Designing a minibinder against a bacterial phosphatase domain

The target is a tyrosine-specific protein phosphatase domain from a Candidatus Melainabacteria bacterium. Its binding site consists mostly of loops, which present charged side chains alongside aromatic rings and prolines.

Target sequence: MFAYDPTESTPNFRQIAAEIYCGGQPNDEGFKILKEKGIKTIINLREEPGQIAREKELVEQLGMKFLSVPMTPFQEPSEASIKQFLEVALHADSHPIFIHCLHGQDRTGAMVCIYRMEAHGHTFDLAYEEMVAGGFHKEFLNLRRAVLRFASRKGLVISKSELG

Starting binder, 83 residues: MLKLSEEEKKELRKKFRKYFGKNMTELKLQYILKMAESGNPSLWDDSFEELKFYLKKFVSDEVADEIIEFVKEIVFKRLKESQ

Here is the predicted structure of the unmutated complex.
Amino acid sequence: MFAYDPTESTPNFRQIAAEIYCGGQPNDEGFKILKEKGIKTIINLREEPGQIAREKELVEQLGMKFLSVPMTPFQEPSEASIKQFLEVALHADSHPIFIHCLHGQDRTGAMVCIYRMEAHGHTFDLAYEEMVAGGFHKEFLNLRRAVLRFASRKGLVISKSELG
Amino acid sequence: MLKLSEEEKKELRKKFRKYFGKNMTELKLQYILKMAESGNPSLWDDSFEELKFYLKKFVSDEVADEIIEFVKEIVFKRLKESQ
């Protein structure tokens, strides 16, 4: 648990595991605070090219690594995008990581959910509960479908109450 | 607070309905609206920029600006009423 309130500089900021953090879009001071906290890698899920380019420059100038995995809220993330995300997020040399989109709720929640099932062996139900608690909006069926399909490919059991 | 009411959403849909076609589904509109309804004031400018980015995929710059201004008016009114 953090000793300070980062919501002014990094909205919806939360630690989900010892070296795994997520949230919404940090402002410039938010990135400095993340560097001071020892974050090594920023994973940006937003897709506007100008935002990505400006953030990459700032993040790298602060001495952190930057990964861009652009995702639209209107389609399922591709298997290639999920693979790209996991290749960095699972790599111990990348940790601690900070994963974000704009609000830290939907795209971020989906990728954290997938990370939990892959890296920590969480059941779908446990990972999805965390996703919802982080602010995921169940109406975004494309993102929900992505996490369900990932769980199915891993052979995980999915409760019917979590489907609906 | 910063969320659009059901009546405000209905007004938005009615005012801009003719600009939404088969590629602007109810789900996409709800997502755009939720992005604009950020509960964190530090994200408002960024939220409206991201909203415009997505709207421009389906409507002209001018129509996107009209939608953005309509949403801004709702948000400003909501803030004034909550004071």
């Amino acid at each position: 648990m953090f000793a300070y309130d980062p919501t002014e500089s990094t909205p919806n900021f939360r630690q989900i595991a010892a070296e795994i953090y997520c949230g919404g879009q940090p402002n410039d001071e938010g990135f400095k605070i993340l560097k001071e906290k020892g974050i090594k890698t920023i994973i940006n899920l937003r897709e506007e090219p100008g935002q990505i380019a400006r953030e990459k420059e700032l993040v790298e100038q602060l001495g952190m690594k930057f990964l861009s995995v652009p995702m639209t809220p209107f389609q399922e993330p591709s298997e290639a995008s999920i693979k790209q995300f996991l290749e960095v997020a699972l790599h111990a040399d990348s940790h601690p990581i900070f994963i974000h989109c704009l609000h830290g709720q939907d795209r971020t929640g989906a990728m954290v959910c997938i990370y939990r099932m892959e890296a920590h062996g969480h059941t779908f139900d446990l990972a999805y509960e965390e996703m919802v608690a982080g602010g995921f909006h169940k109406e975004f069926l494309n993102l929900r479908r992505a996490v369900l399909r990932f769980a199915s490919r891993k052979g995980l059991v999915i409760s019917k109450s979590e489907l609906g | 607070m910063l969320k659009l009411s059901e009546e405000e959403k209905k007004e938005l849909r009615k005012k801009f309905r003719k600009y939404f076609g088969k590629n602007m589904t109810e789900l996409k509109l709800q997502y755009i609206l939720k992005m604009a309804e950020s509960g964190n004031p530090s994200l408002w400018d960024d939220s409206f920029e991201e909203l415009k980015f997505y709207l421009k995929k389906f409507v002209s710059d001018e129509v996107a600006d009209e939608i953005i201004e309509f949403v801004k008016e709702i948000v400003f009114k909501r803030l004034k009423e909550s004071q």

The binder meets this site mainly through helix 2, facing target F74, H137 and F140, and helix 3, facing target R46, E47, L102 and R107. All structures and binding effects here are predicted, and none is measured. Each step edits the running best and is compared with it. Residues belong to the binder unless marked as the target's.

Step 1. Y54F removes the hydroxyl from a helix 3 tyrosine that hydrogen-bonds to target E47 and R107 and rests against target P73 and F74. For binding, the edit is predicted to be detrimental, and it is dropped. No reliable bound arrangement emerges. A wholly nonpolar ring may sit poorly beside these charges.

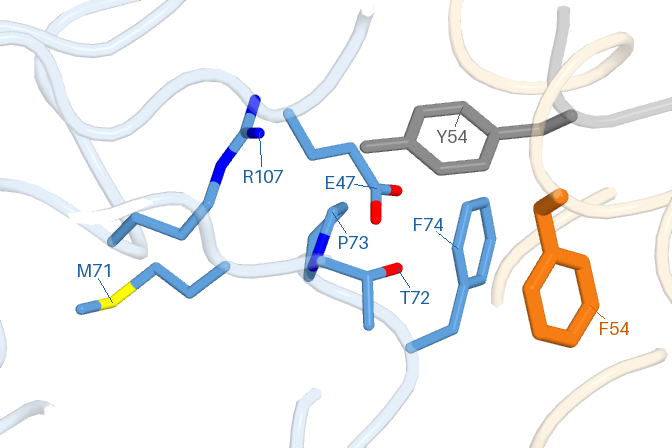
Y54F near target E47, P73, F74 and R107, with the old side chain gray, the new one orange and target residues blue. These views use one predicted model apiece and draw its polar contacts as dashes; the text follows the consensus of the predictions, so the two can differ.

Step 2. E50D shortens a helix 3 glutamate that forms salt bridges with target R46 and R107 and touches target L102. With E50D in place, the binder is predicted to fall far short of the running best, which stays. Its placement becomes uncertain. Aspartate keeps the charge but probably lacks the reach to serve both arginines.

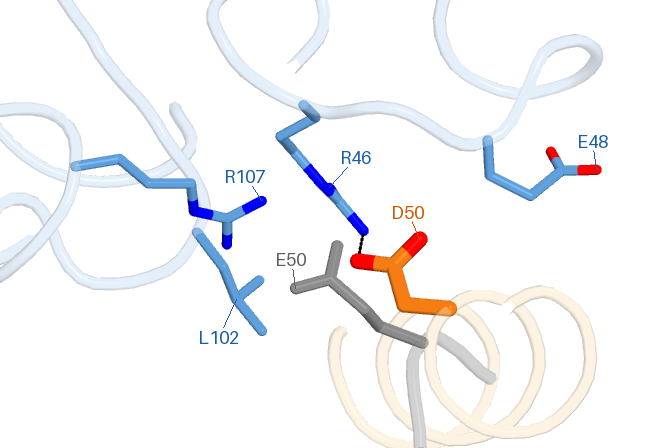
E50D with target R46, E48, L102 and R107.

Step 3. K34A trims a helix 2 lysine lying against target H137 and F140. The modelled interaction is strengthened, and the edit is kept. Alanine retains both contacts, while Q30 now meets target E139 and L43 meets target L102 and H103. Removing a long, charged side chain may let the helices settle more snugly.

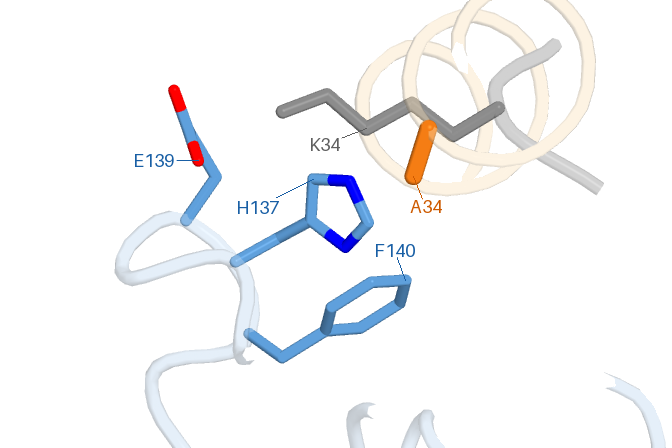
K34A beside target H137, E139 and F140.

Step 4. M1N+D46F changes the first residue, which grazes target Q105 and H137, and a helix 3 aspartate that pairs with target R46 and touches target L102. The pair greatly weakens predicted binding and is discarded. No dependable complex is obtained. A bulky ring in place of the arginine's polar partner is a plausible cause, though neither edit is tested alone.

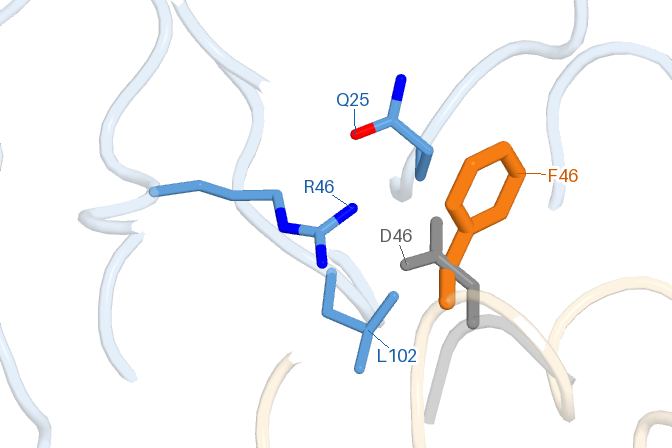
D46F with target Q25, R46 and L102.

Step 5. S42R replaces a helix 3 serine that only brushes target P11. For predicted binding, the edit is neutral, so serine stays. Arginine hydrogen-bonds to the backbone of target Q25, a gain perhaps offset by the cost of ordering a flexible side chain.

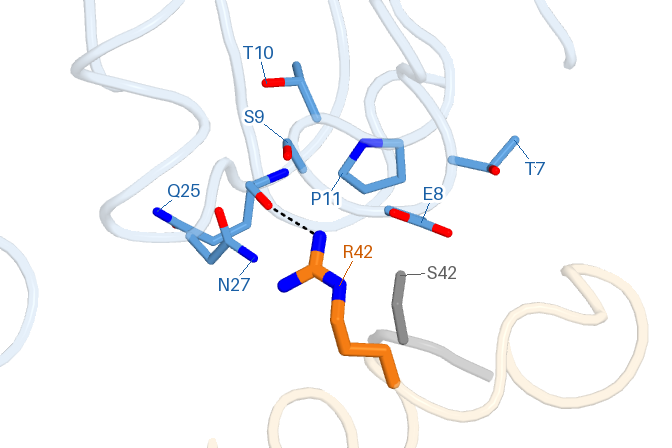
S42R near target E8, P11, Q25 and N27.

Step 6. I32V+D46Q+F53Y alters a helix 2 residue with no lasting target contact, the aspartate paired with target R46, and a helix 3 ring lying along target E47, E48 and P49. This binder is predicted to outperform the running best and replaces it. V32 stays off the interface, Q46 hydrogen-bonds to target R46, and Y53 adds a hydrogen bond to the backbone of target E47. E37 also bonds to target H137. Credit cannot be divided, but position 46 apparently manages without a charge.

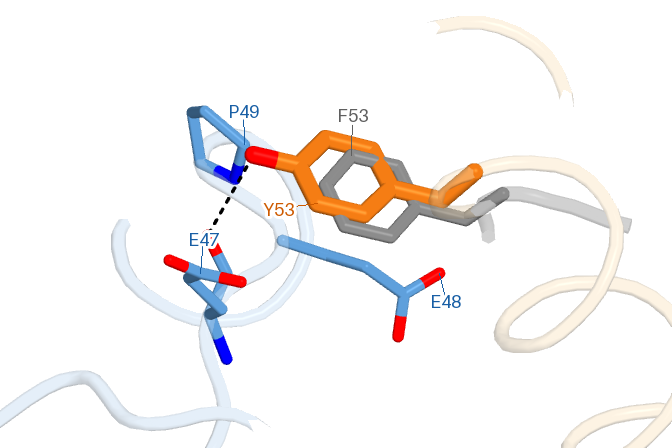
F53Y against target E47, E48 and P49.

Step 7. L27A+E37D+N40H+E50D changes the leucine on target F74 and F140, the glutamate bonded to target H137, a loop asparagine on target P11, and the glutamate bridging target R46 and R107. The computed interaction is weakened, and the set is dropped. D37 keeps its bond and H40 gains one to the backbone of target T7. However, A27 scarcely reaches target F74, and D50 loses target R107. These two shortenings are the likely liabilities.

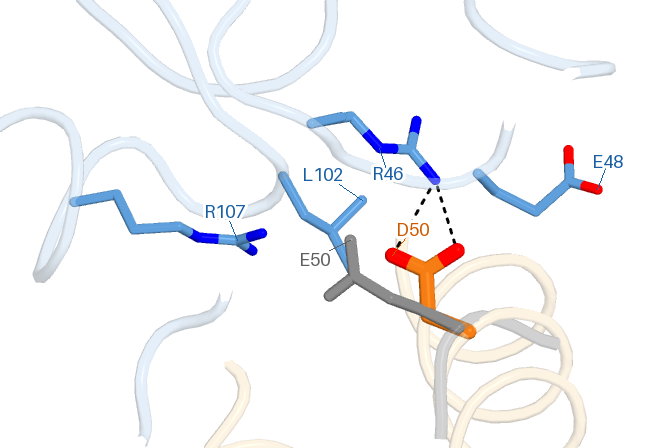
E50D among target R46, E48, L102 and R107.

Step 8. L43I rearranges a helix 3 side chain that contacts target P11, L102 and H103. The edit weakens predicted binding, so leucine stays. Isoleucine holds only target P11. With size unchanged, branching nearer the backbone probably fits this spot less well.

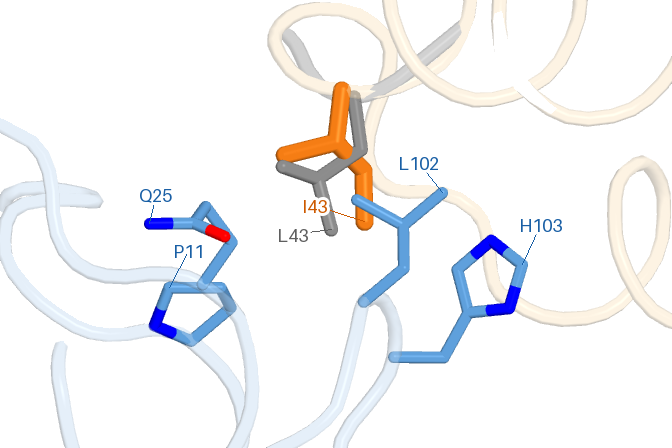
L43I with target P11, Q25, L102 and H103.

Step 9. Q30V replaces a helix 2 glutamine resting on target H137, E139 and F140. The edit is predicted to be beneficial and is carried forward. Valine touches the same residues, while Y54 loses its hydrogen bond to target R107. The contacts do not explain the gain, though a compact nonpolar group may suit the neighboring rings.

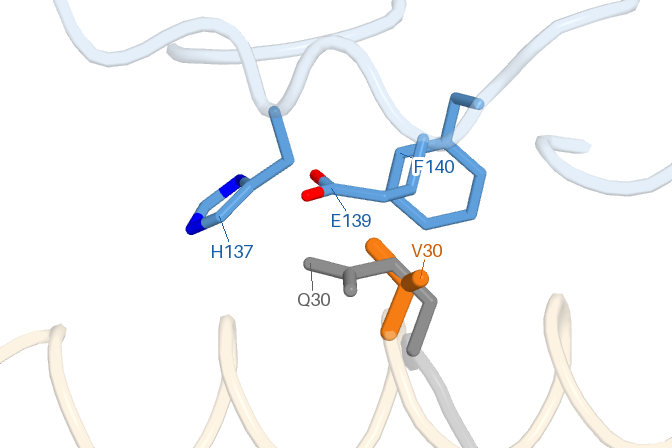
Q30V beside target H137, E139 and F140.

Step 10. V30A+Q46S+Y53F+Y54F shrinks that valine and the glutamine bonded to target R46, and strips the hydroxyls from both tyrosines beside target E47. The binder is predicted to underperform the running best, which stands. A30 loses target H137, S46 loses its bond to target R46, and F54 loses its bond to target E47, while F53 packs as before. Several small losses probably add up.

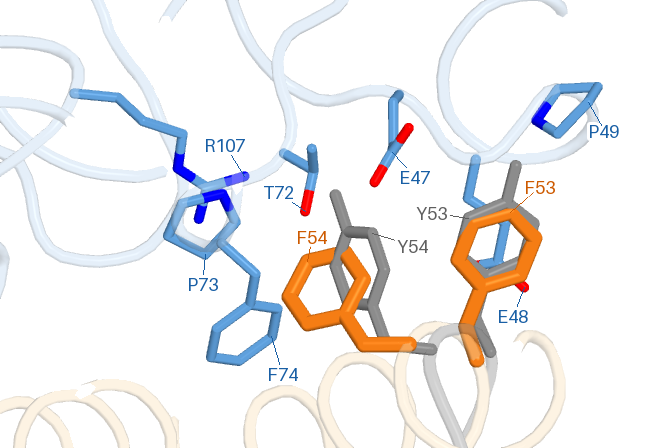
Y54F and Y53F near target E47, E48, P49, P73 and F74.

Step 11. S42R+Y54D changes a serine now without persistent contacts and the tyrosine that bonds to target E47 and touches target T72, P73 and F74. The modelled interaction is strengthened, and both edits are kept. R42 bonds to the backbone of target E8. D54 retains target F74 but puts like charge near target E47. Elsewhere, L27 gains target N142, Y31 target F140, and E50 target P73. Better seating may outweigh the repulsion. S42R alone is neutral in step 5, but that different background leaves the credit unsettled.

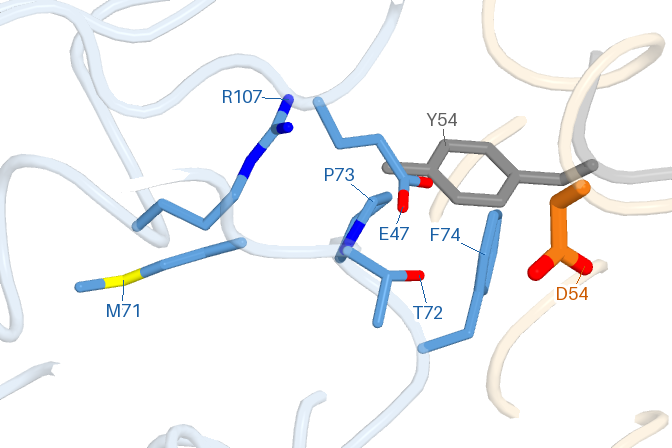
Y54D with target E47, P73, F74 and R107.

Step 12. M24Q+K28Y+S38Q+E49S changes a methionine grazing target F74, a helix 2 lysine lying on that ring, a helix 2 serine with no regular partner, and a helix 3 glutamate skimming target E48. The set strengthens predicted binding and is adopted. Q24 still grazes target F74, and Y28 lies against it. Q38 reaches target H103 and hydrogen-bonds to target Q105, while S49 bonds to target E48. New polar contacts, ring pairing and less acid beside acid could each contribute.

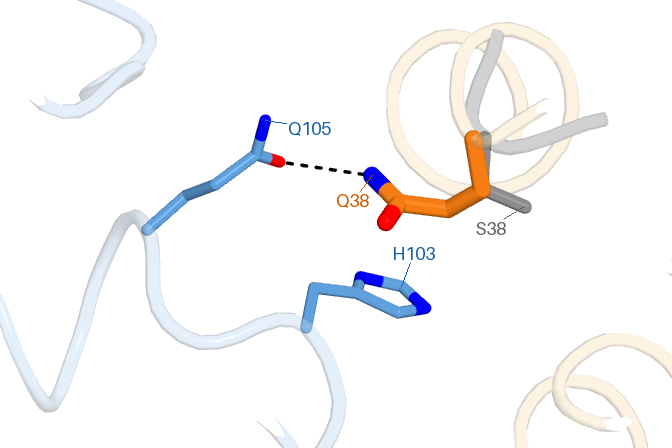
S38Q with target H103 and Q105.

Step 13. L43I+E50D+L51M+D54K alters helix 3 at the leucine on target P11, the glutamate bridging target R46 and R107, and two residues on target F74. The set is predicted to be highly detrimental and is discarded. I43 keeps its contact, but D50 loses both salt bridges and M51 leaves target F74. K54 pairs with target E47 yet brings positive charge near target R107. Step 2 makes E50D the leading suspect.

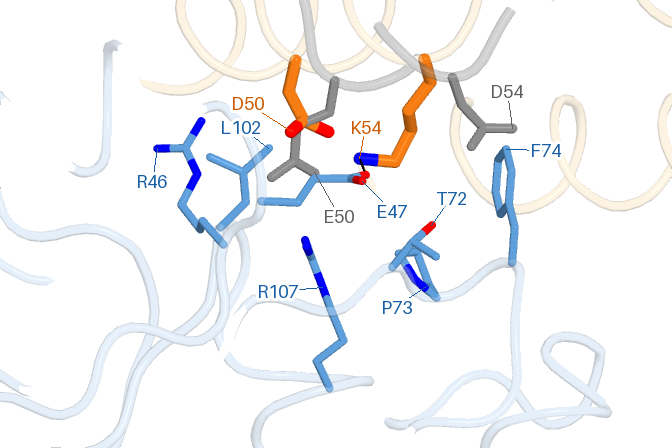
E50D and D54K near target R46, E47, F74 and R107.

Step 14. Y31K+N40Q+L43V replaces the helix 2 tyrosine nestled among target P73, F74, H103 and F140, a loop residue skirting the target's N-terminal stretch, and the leucine on target P11. The binder is predicted to trail the running best by far and is set aside. K31 keeps only target F74 and sits near the like charge of target R107. Q40 and V43 shift to target P6, and R42 loses its backbone bonds. Losing the central ring probably matters, although it is not isolated.

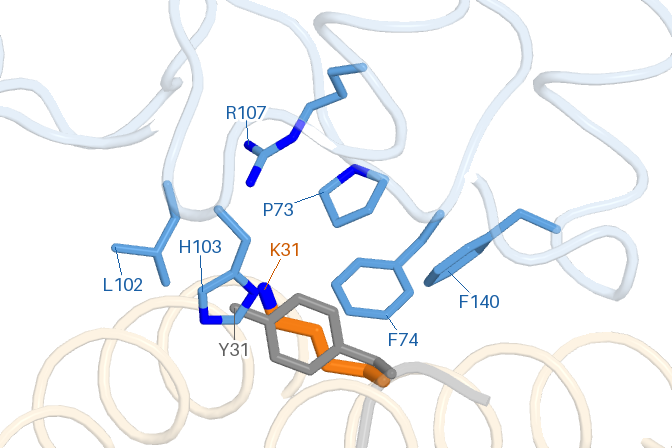
Y31K amid target P73, F74, H103, R107 and F140.

Step 15. S5T+W44F+S47A changes two residues lacking stable target contacts and a helix 3 serine hydrogen-bonded to target H103. The computed interaction is about preserved, and the running best stays. T5 and F44 remain unengaged, and A47 only brushes target L102 and H103. The serine's bond seems dispensable here.

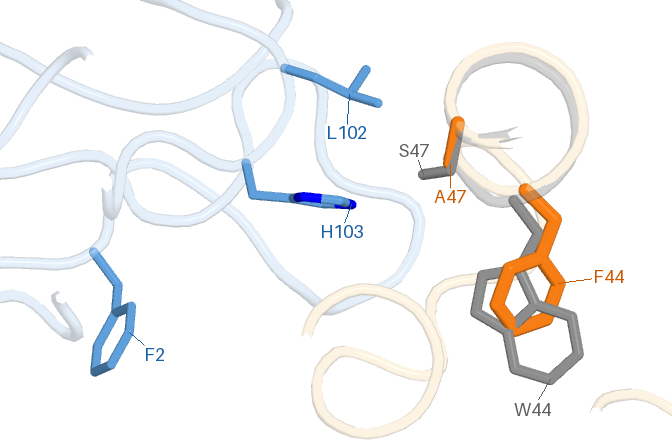
S47A and W44F with target F2, L102 and H103.

Step 16. E11K reverses a charge on helix 1, where the glutamate has no consistent target contact. The edit leaves predicted binding much as it is and is not retained. Lysine finds no partner either, which likely explains the indifference.

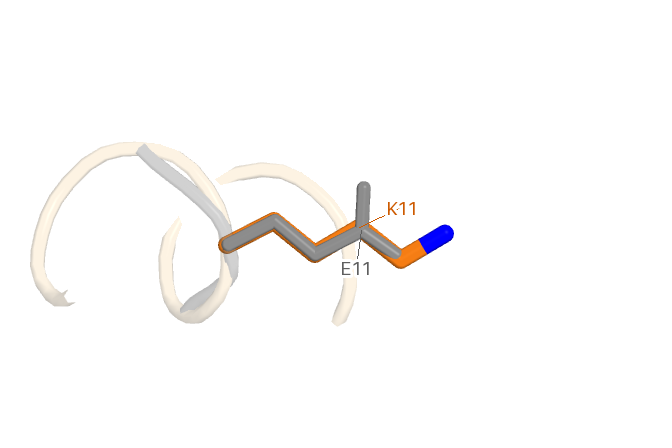
E11K, with no target residue close enough to draw.

The overall best is the step 12 design, carrying M24Q+K28Y+Q30V+I32V+K34A+S38Q+S42R+D46Q+E49S+F53Y+Y54D. It is predicted to bind far better than the start, with a confidently modelled interface.

Its sequence: MLKLSEEEKKELRKKFRKYFGKNQTELYLVYVLAMAEQGNPRLWDQSFSELKYDLKKFVSDEVADEIIEFVKEIVFKRLKESQ

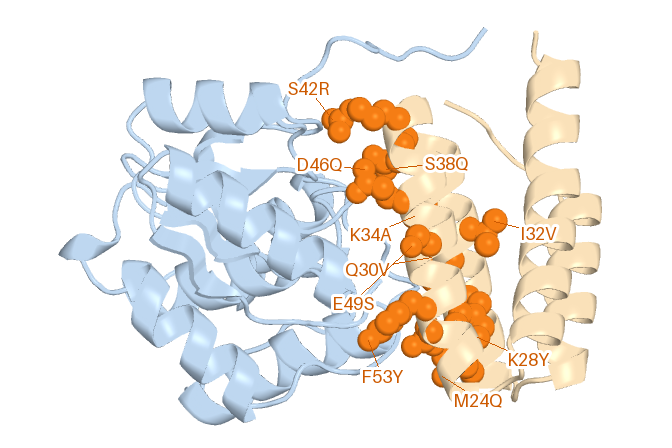
The whole final complex, with the target pale blue, the binder pale orange and side chains that differ from the start as orange spheres.

What does this target want? The predictions favor glutamate at 50, long enough to bridge target R46 and R107, with a polar neighbor such as Q46. On helix 2 they favor L27 and Y31 against target F74 and F140, and compact nonpolar residues at 30 and 34 beside target H137. Leucine suits position 43 near target P11, and a ring at 53 covers target E47 through P49. Y28, Q38, R42, S49 and D54 belong to favorable combinations, without individual proof.

The predictions argue against aspartate at 50, isoleucine at 43 and phenylalanine at 54. Less certainly, they disfavor a bulky ring at 46 and positive charge near target R107.